Editing a nanobody against formate dehydrogenase

The starting design is a 121-residue nanobody modelled against a small, largely helical protein chain from a gammaproteobacterial formate dehydrogenase. All the structures and binding effects described here are computed, and none has been measured.

The target sequence: MESQRLIKMLNQISINLSSHRSDEDAAELVKTHITKFWSKTMRDQILSVPSDTPDLSNISKIAIKNLKELNIH

The starting nanobody: QVQLQESGGGLVQAGGSLRLSCTYSGQYAHNPDMGWFRQAPGKERETVATIFWEDGYTQYADAVKGRFTISRDNAKDTVYLEMNSLKPEDTAVYYCASWRINPRVGFYENWGQGTQVTVSS

Backbone model:
Amino acid sequence: MESQRLIKMLNQISINLSSHRSDEDAAELVKTHITKFWSKTMRDQILSVPSDTPDLSNISKIAIKNLKELNIH
Amino acid sequence: QVQLQESGGGLVQAGGSLRLSCTYSGQYAHNPDMGWFRQAPGKERETVATIFWEDGYTQYADAVKGRFTISRDNAKDTVYLEMNSLKPEDTAVYYCASWRINPRVGFYENWGQGTQVTVSS
Repeated sequence: MESQRLIKMLNQISINLSSHRSDEDAAELVKTHITKFWSKTMRDQILSVPSDTPDLSNISKIAIKNLKELNIH
Repeated sequence: QVQLQESGGGLVQAGGSLRLSCTYSGQYAHNPDMGWFRQAPGKERETVATIFWEDGYTQYADAVKGRFTISRDNAKDTVYLEMNSLKPEDTAVYYCASWRINPRVGFYENWGQGTQVTVSS
């Protein structure tokens, strides 16, 4: 519903997928999860979050970037 | 191992109602996020509704807002989808899914086998 909730959810997903892998590999798994399980509404909301938002973890920032690139193509 | 069993699908008239149930079992079934998804012939699977374990937050596809309600009964390990004001466009196979992200293993996901919902005009 609100962007702060989605940021918290995204960061938690990123933390849970970070073990034993690079940030880039973790971000790809985060992207796959969001593509599979988040509604279009949730995806649109998270993609509207500014890339420089200070609450976003690094993995989360990479995941959002990768999601934006998928939507362009 | 987590197993999901959907029930409640069937044929219903437009304007009618159905309640789908998804019961999950397994000793390793930890409080997962859960949701309902649907796939109509020739279309991609889409998210219908999700419910998140931590705080019970729910999200809906725009097409079903105000008509469908997802809820969870933790005592019965069951997630429901109440579908009201059904339209022919709601015709699809409906799938229940659960997922959990485990820091040690990564990602768990489990899917039911699907239940057909058919809405006649």

Residues are numbered sequentially along each chain, without an antibody numbering scheme. The nanobody's CDR2 loop lies against the target's Met1, Arg5, Met9 and Met42, while CDR3 reaches from Ile13, Asn16 and Leu17 across to His33, Lys36 and Phe37. The framework joins in too. Its Thr47 and Asp62 hydrogen-bond to the target's Trp38 backbone and Thr41, respectively, and its own Phe37 meets the target's Phe37. Each round edits the best design so far, called the template, and is judged against it.

The first round makes Trp99Lys in CDR3, where the tryptophan rests against the target's His33 and Phe37. Would you expect this to help the nanobody engage the target? No, it is predicted to hinder engagement badly. The variant cannot be placed on the target with confidence, so there are no new contacts to read. Probably a thin, charged chain is a poor substitute for a broad ring beside these aromatic residues.

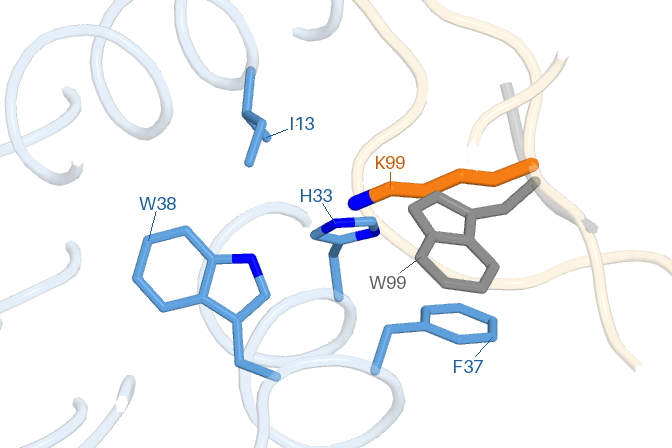
Trp99Lys laid onto the earlier design's pose near the target's Ile13, His33, Phe37 and Trp38, with the old side chain gray, the new one orange and target residues blue. Throughout, dashed lines are the polar contacts of just the one model drawn; the description keeps to bonds found in a majority of the models.

In CDR2, Tyr57 lies against the target's Met1 and Arg5. If we make Tyr57His, do we lose predicted affinity? No, it stays about the same, and the template is unchanged. Histidine reaches the same target residues, although the nanobody's Phe107 slips off the target's Phe37. A smaller ring seems able to do what tyrosine does here.

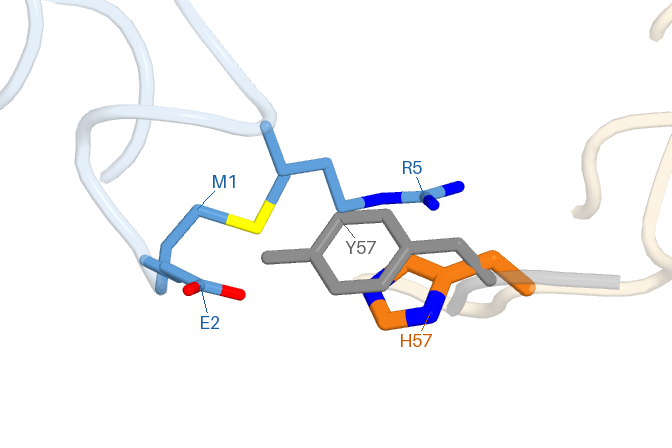
Tyr57His beside the target's Met1, Glu2 and Arg5.

Asn102 in CDR3 has no lasting contact with the target. Should I prioritize Asn102Glu when choosing which binders to make? There is no particular reason to, as predicted binding hardly moves. The glutamate only grazes the target's Asn16, so its charge apparently finds no useful partner. The template keeps its asparagine.

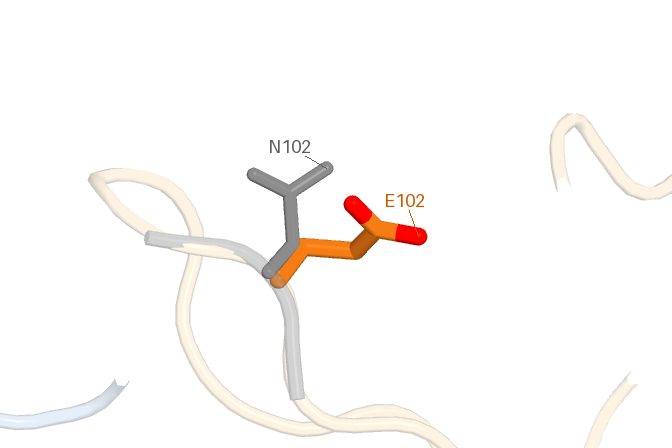
Asn102Glu, with no target residue close enough to be drawn.

Back at Tyr57, with its contacts to the target's Met1 and Arg5, does Tyr57Trp give better affinity than the template has? Yes, the prediction is better, and this variant becomes the template. Tryptophan gives up Met1, keeps Arg5 and adds Leu6, Met9 and Met42. The likely reason is reach, since its larger ring system covers a hydrophobic patch that neither tyrosine nor histidine gets to.

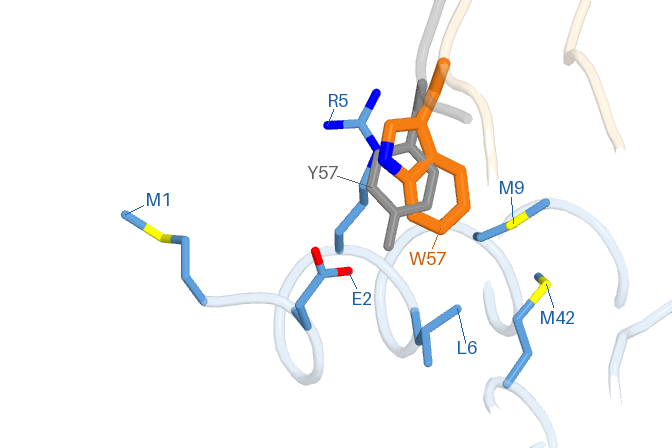
Tyr57Trp among the target's Met1, Glu2, Arg5, Leu6, Met9 and Met42.

The next round makes Trp99His, replacing the ring that sits against the target's His33 and Phe37. Would you expect it to help engagement? No, modelled engagement is far worse, and Trp99 stays. As with lysine, no reliable binding position emerges. Histidine is aromatic, but it is smaller and more polar, which suggests that this spot needs tryptophan's large nonpolar surface.

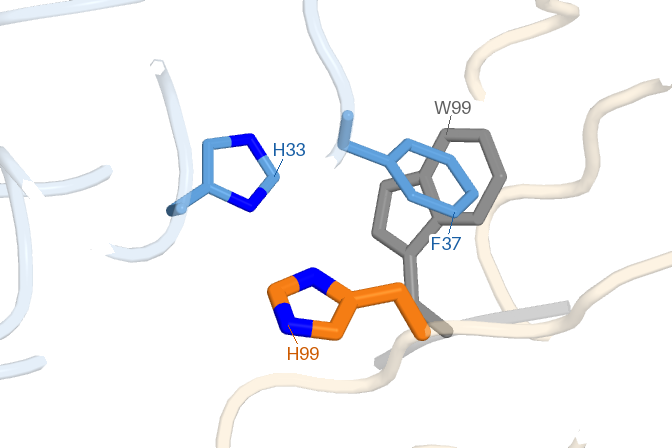
Trp99His next to the target's His33 and Phe37.

Glu109 in CDR3 forms a salt bridge with the target's Lys36 and also leans against that residue and its neighbour Phe37. If we make Glu109Phe, does predicted affinity suffer? Yes, it falls steeply, and the edit is dropped. The way the variant sits is too uncertain to interpret. Phenylalanine might seem a natural partner for the target's Phe37, but it cannot pair with a lysine's charge as glutamate does, and that is a plausible cause.

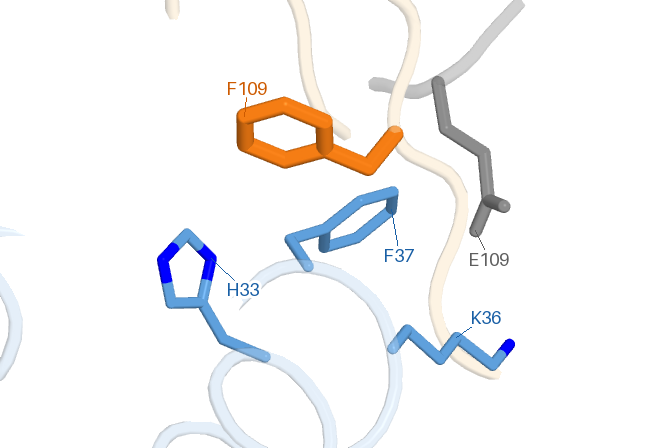
Glu109Phe near the target's His33, Lys36 and Phe37.

Phe52 in CDR2 touches the target's Met9 and Met42. Is Phe52Tyr an edit to prioritize? Yes, predicted binding rises, and Tyr52 joins Trp57 in the template. The contacts do not explain the gain. Tyrosine keeps Met9 but loses Met42, its hydroxyl shows no steady hydrogen bond to the target, and the nanobody's Phe107 loses touch with the target's Thr32 and Lys36.

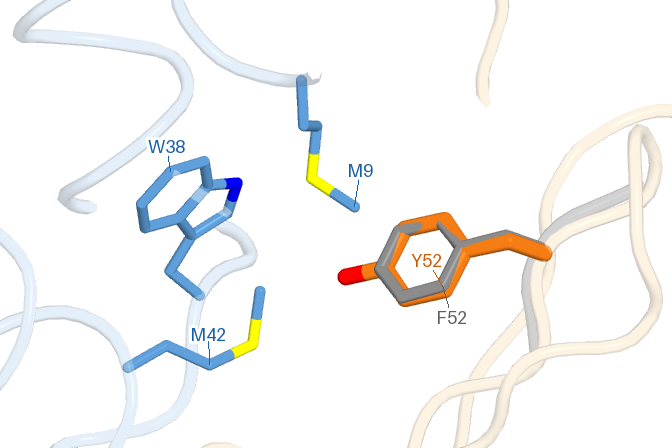
Phe52Tyr with the target's Met9, Trp38 and Met42.

With Tyr52 in place, Trp99 still meets the target's His33 and Phe37. Does Trp99His improve on this template's affinity? No, predicted affinity is much poorer, so tryptophan remains. This time there is a pose to inspect, and histidine touches the same target residues. Around it, the nanobody's Glu109 and Trp111 lose the target's Phe37, its Asp33 and Thr50 pick that residue up, and its Tyr52 hydrogen-bonds to the target's His33. The smaller ring appears to let the interface resettle without replacing the surface that tryptophan buries.

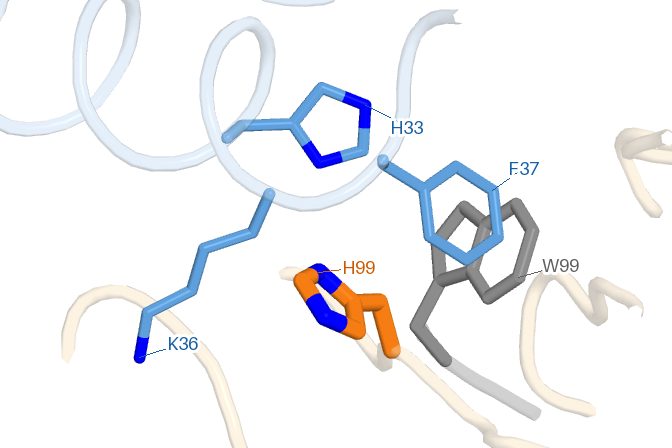
Trp99His alongside the target's His33, Lys36 and Phe37.

Arg104 in CDR3 makes a backbone hydrogen bond with the target's Arg21. Would you expect Arg104Gly to help the nanobody engage? No, computed engagement seems unaffected, and the template stands. Glycine loses that bond and only brushes the target's Asn16 and Ser19, while the nanobody's Trp57 picks up the target's Glu2. Neither the arginine side chain nor the bond seems essential.

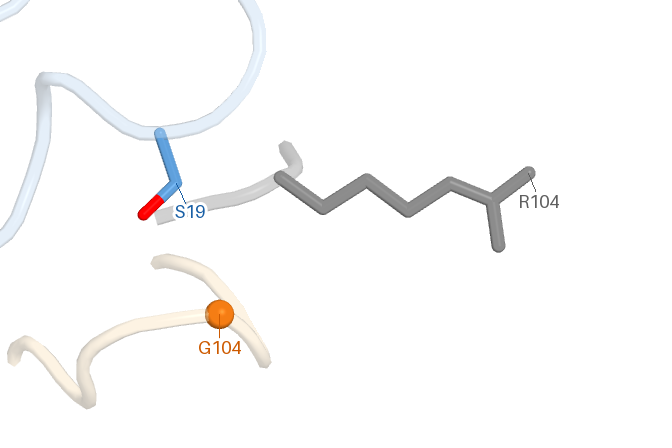
Arg104Gly near the target's Ser19, with the old binder laid onto the new pose.

Asp55 in CDR2 forms a salt bridge with the target's Arg5. Do we lose affinity with Asp55Lys? Yes, the predicted loss is large, and Asp55 is kept. Lysine finds no stable contact, and the nanobody's Trp57 comes away from the target's Met42. Its Tyr52 gains hydrogen bonds to the target's His33 and Trp38, but these do not rescue the design. Most likely the damage comes from turning an attraction to Arg5 into a repulsion.

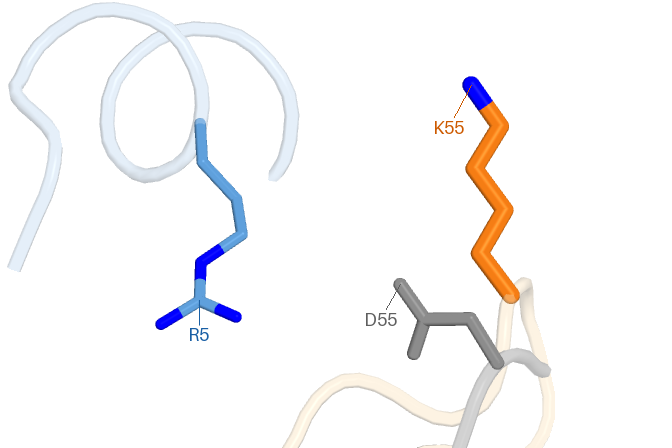
Asp55Lys and the target's Arg5.

The next round pairs Asp55Glu with Ile101Val. Asp55 holds the salt bridge to the target's Arg5, and Ile101 in CDR3 nestles against the target's Ile13, Asn16 and Leu17. Should I prioritize this combination? No, predicted binding falls, and neither edit is carried forward. Glutamate loses the bridge and only skims the target's Gln12 and Asn16, while valine no longer reaches Ile13. The nanobody's Trp57 and Trp111 lose the target's Met42 and Phe37, respectively, though its Tyr52 again gains hydrogen bonds. Either edit could be responsible, but keeping the negative charge does not preserve the bridge in this variant.

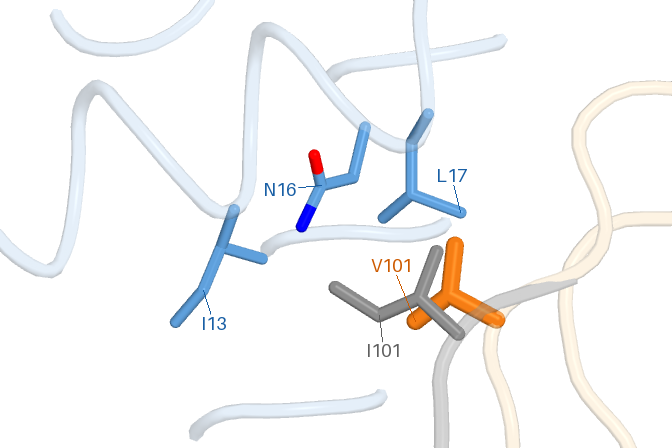
Ile101Val, one of this round's two edits, by the target's Ile13, Asn16 and Leu17.

Thr50 in CDR2 makes only glancing contact with the target's Phe37. Does Thr50Ile give better affinity than the template has? No, it is predicted to be poorer, and threonine stays. Isoleucine does reach the target's Met42, and the nanobody's Tyr52, Asp62 and Phe107 gain contacts with the target's Trp38, Thr41 and Thr32, respectively. Those additions do not account for a decline. Perhaps the bulkier side chain crowds the site, or threonine's hydroxyl is missed.

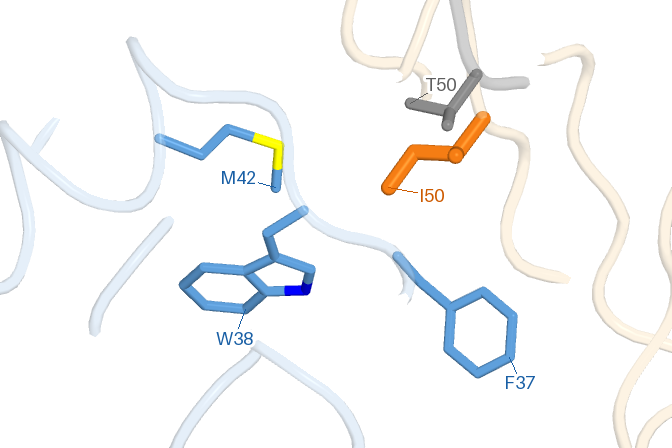
Thr50Ile facing the target's Phe37, Trp38 and Met42.

Pro103 in CDR3 has a backbone hydrogen bond to the target's Arg21. Would you expect Pro103Phe to help? No, modelled engagement is much the same, so proline is retained. The bond disappears, and the new ring scarcely meets the target's Asn16. Together with the edits at 102 and 104, this suggests that these side chains contribute little to the interface.

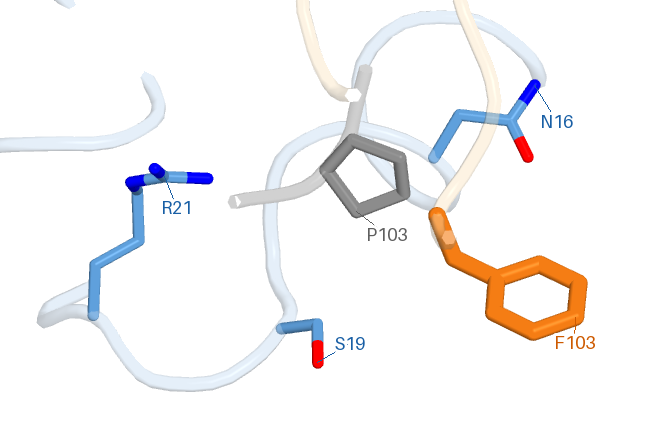
Pro103Phe near the target's Asn16, Ser19 and Arg21.

Trp53Lys and Phe107Trp arrive together. Trp53 in CDR2 has no consistent target contact, while Phe107 in CDR3 rests on the target's Leu17 and His33. If we make both edits, do we lose predicted affinity? No, we gain it, and both enter the template. Lys53 also stays clear of the target, whereas Trp107 trades Leu17 for a stretch across Leu29, Thr32, His33 and Phe37. The nanobody's Asp62 adds contacts with the target's Thr41, while its Ile101 and Trp111 lose the target's Ile13 and Phe37, respectively. Wider coverage of the helix by Trp107 is an appealing explanation, but neither edit is tested alone, so the credit belongs to the pair.

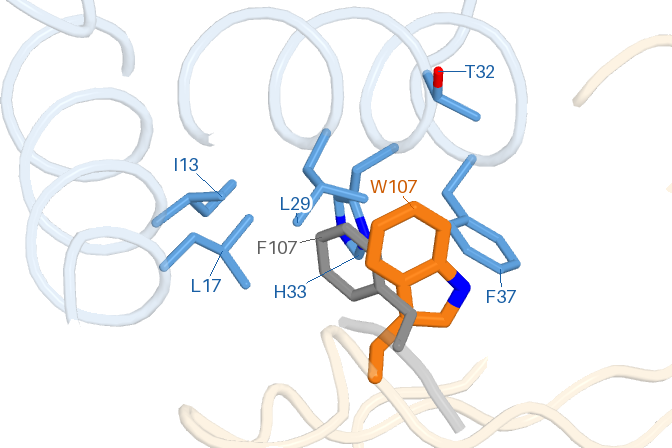
Phe107Trp, one of this round's two edits, with the target's Ile13, Leu17, Leu29, Thr32, His33 and Phe37.

In this template, Thr50 lightly touches the target's Phe37 and Met42. Does Thr50Ile deserve priority here? No, predicted binding drops again, and the edit is left out. Isoleucine presses against the target's Trp38 and Met42, and the nanobody's Tyr52 gains a hydrogen bond to Trp38, but its Ile101 loses the target's His33. A decline on both templates suggests that the small, polar threonine fits better despite touching less.

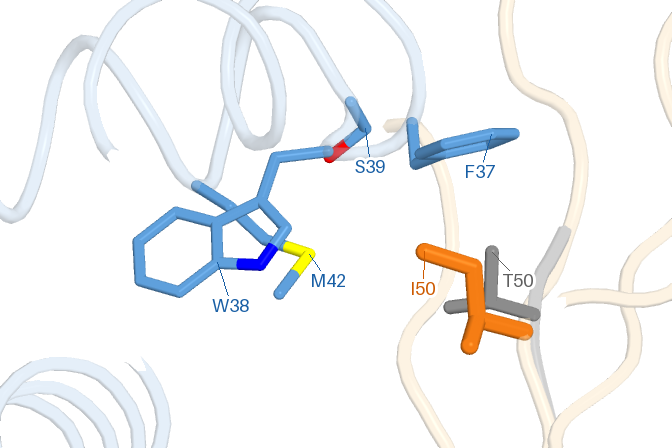
Thr50Ile beside the target's Phe37, Trp38, Ser39 and Met42.

Gln59 in CDR2 hydrogen-bonds to the target's Ser39 and lies against its Met42. Does Gln59Trp beat the template's affinity? No, predicted affinity is far poorer, and glutamine stays. Tryptophan touches the target's Thr41 and Met42, but the bond to Ser39 is gone, as are the hydrogen bonds from the nanobody's Asp62 to Thr41. The bulky ring probably disrupts a polar network that its extra surface cannot replace.

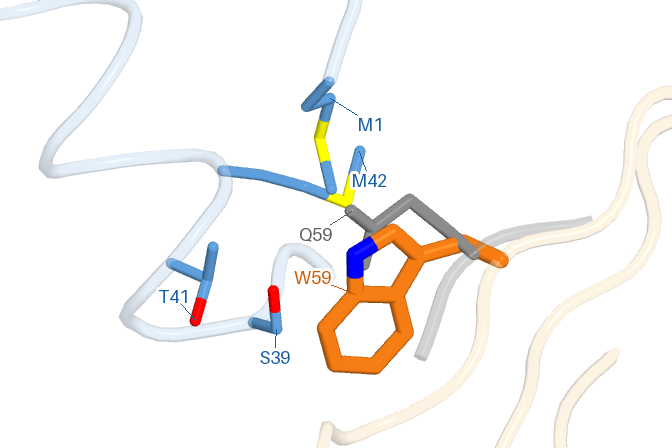
Gln59Trp near the target's Met1, Ser39, Thr41 and Met42.

The best design overall carries Phe52Tyr, Trp53Lys, Tyr57Trp and Phe107Trp. It is predicted to bind far better than the starting nanobody, and its interface is modelled with confidence.

Its sequence: QVQLQESGGGLVQAGGSLRLSCTYSGQYAHNPDMGWFRQAPGKERETVATIYKEDGWTQYADAVKGRFTISRDNAKDTVYLEMNSLKPEDTAVYYCASWRINPRVGWYENWGQGTQVTVSS

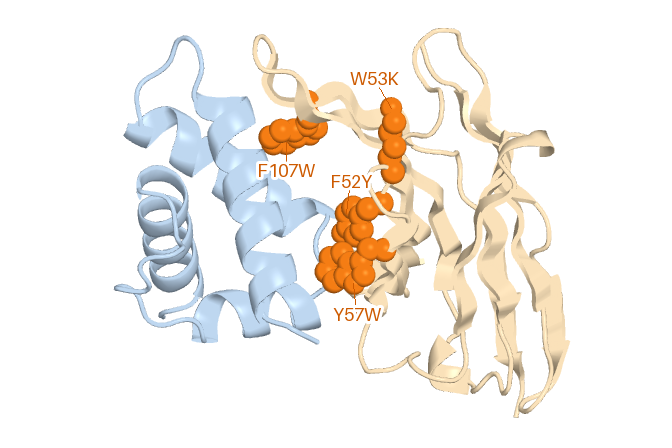
The whole final complex, with the target pale blue, the nanobody pale orange and the side chains that differ from the start shown as orange spheres.

So what does this target want from a binder? The predictions favor large aromatic side chains over two patches. On the target's Arg5, Leu6, Met9 and Met42, that means the nanobody's Trp57, with Tyr52 alongside on Met9. On the target's His33 and Phe37, it means Trp99, where both lysine and histidine do far worse. Trp107 extends that coverage to the target's Leu29 and Thr32, though its benefit is seen only together with Lys53. The nanobody's Ile101, Phe37 and Thr47 supply further contact, but their individual contributions are untested.

Around these rings, the predictions favor keeping the polar partners: the nanobody's Asp55 for the target's Arg5, Glu109 for Lys36, and Gln59 and Asp62 for Ser39 and Thr41. Nanobody positions 102 to 104 tolerate the edits tried but gain nothing from them. The changes to avoid are a smaller side chain at 99, a positive charge at 55, a bulky ring in place of the polar residue at 59 or 109, and isoleucine in place of the small threonine at 50, even when the model shows new contacts in return.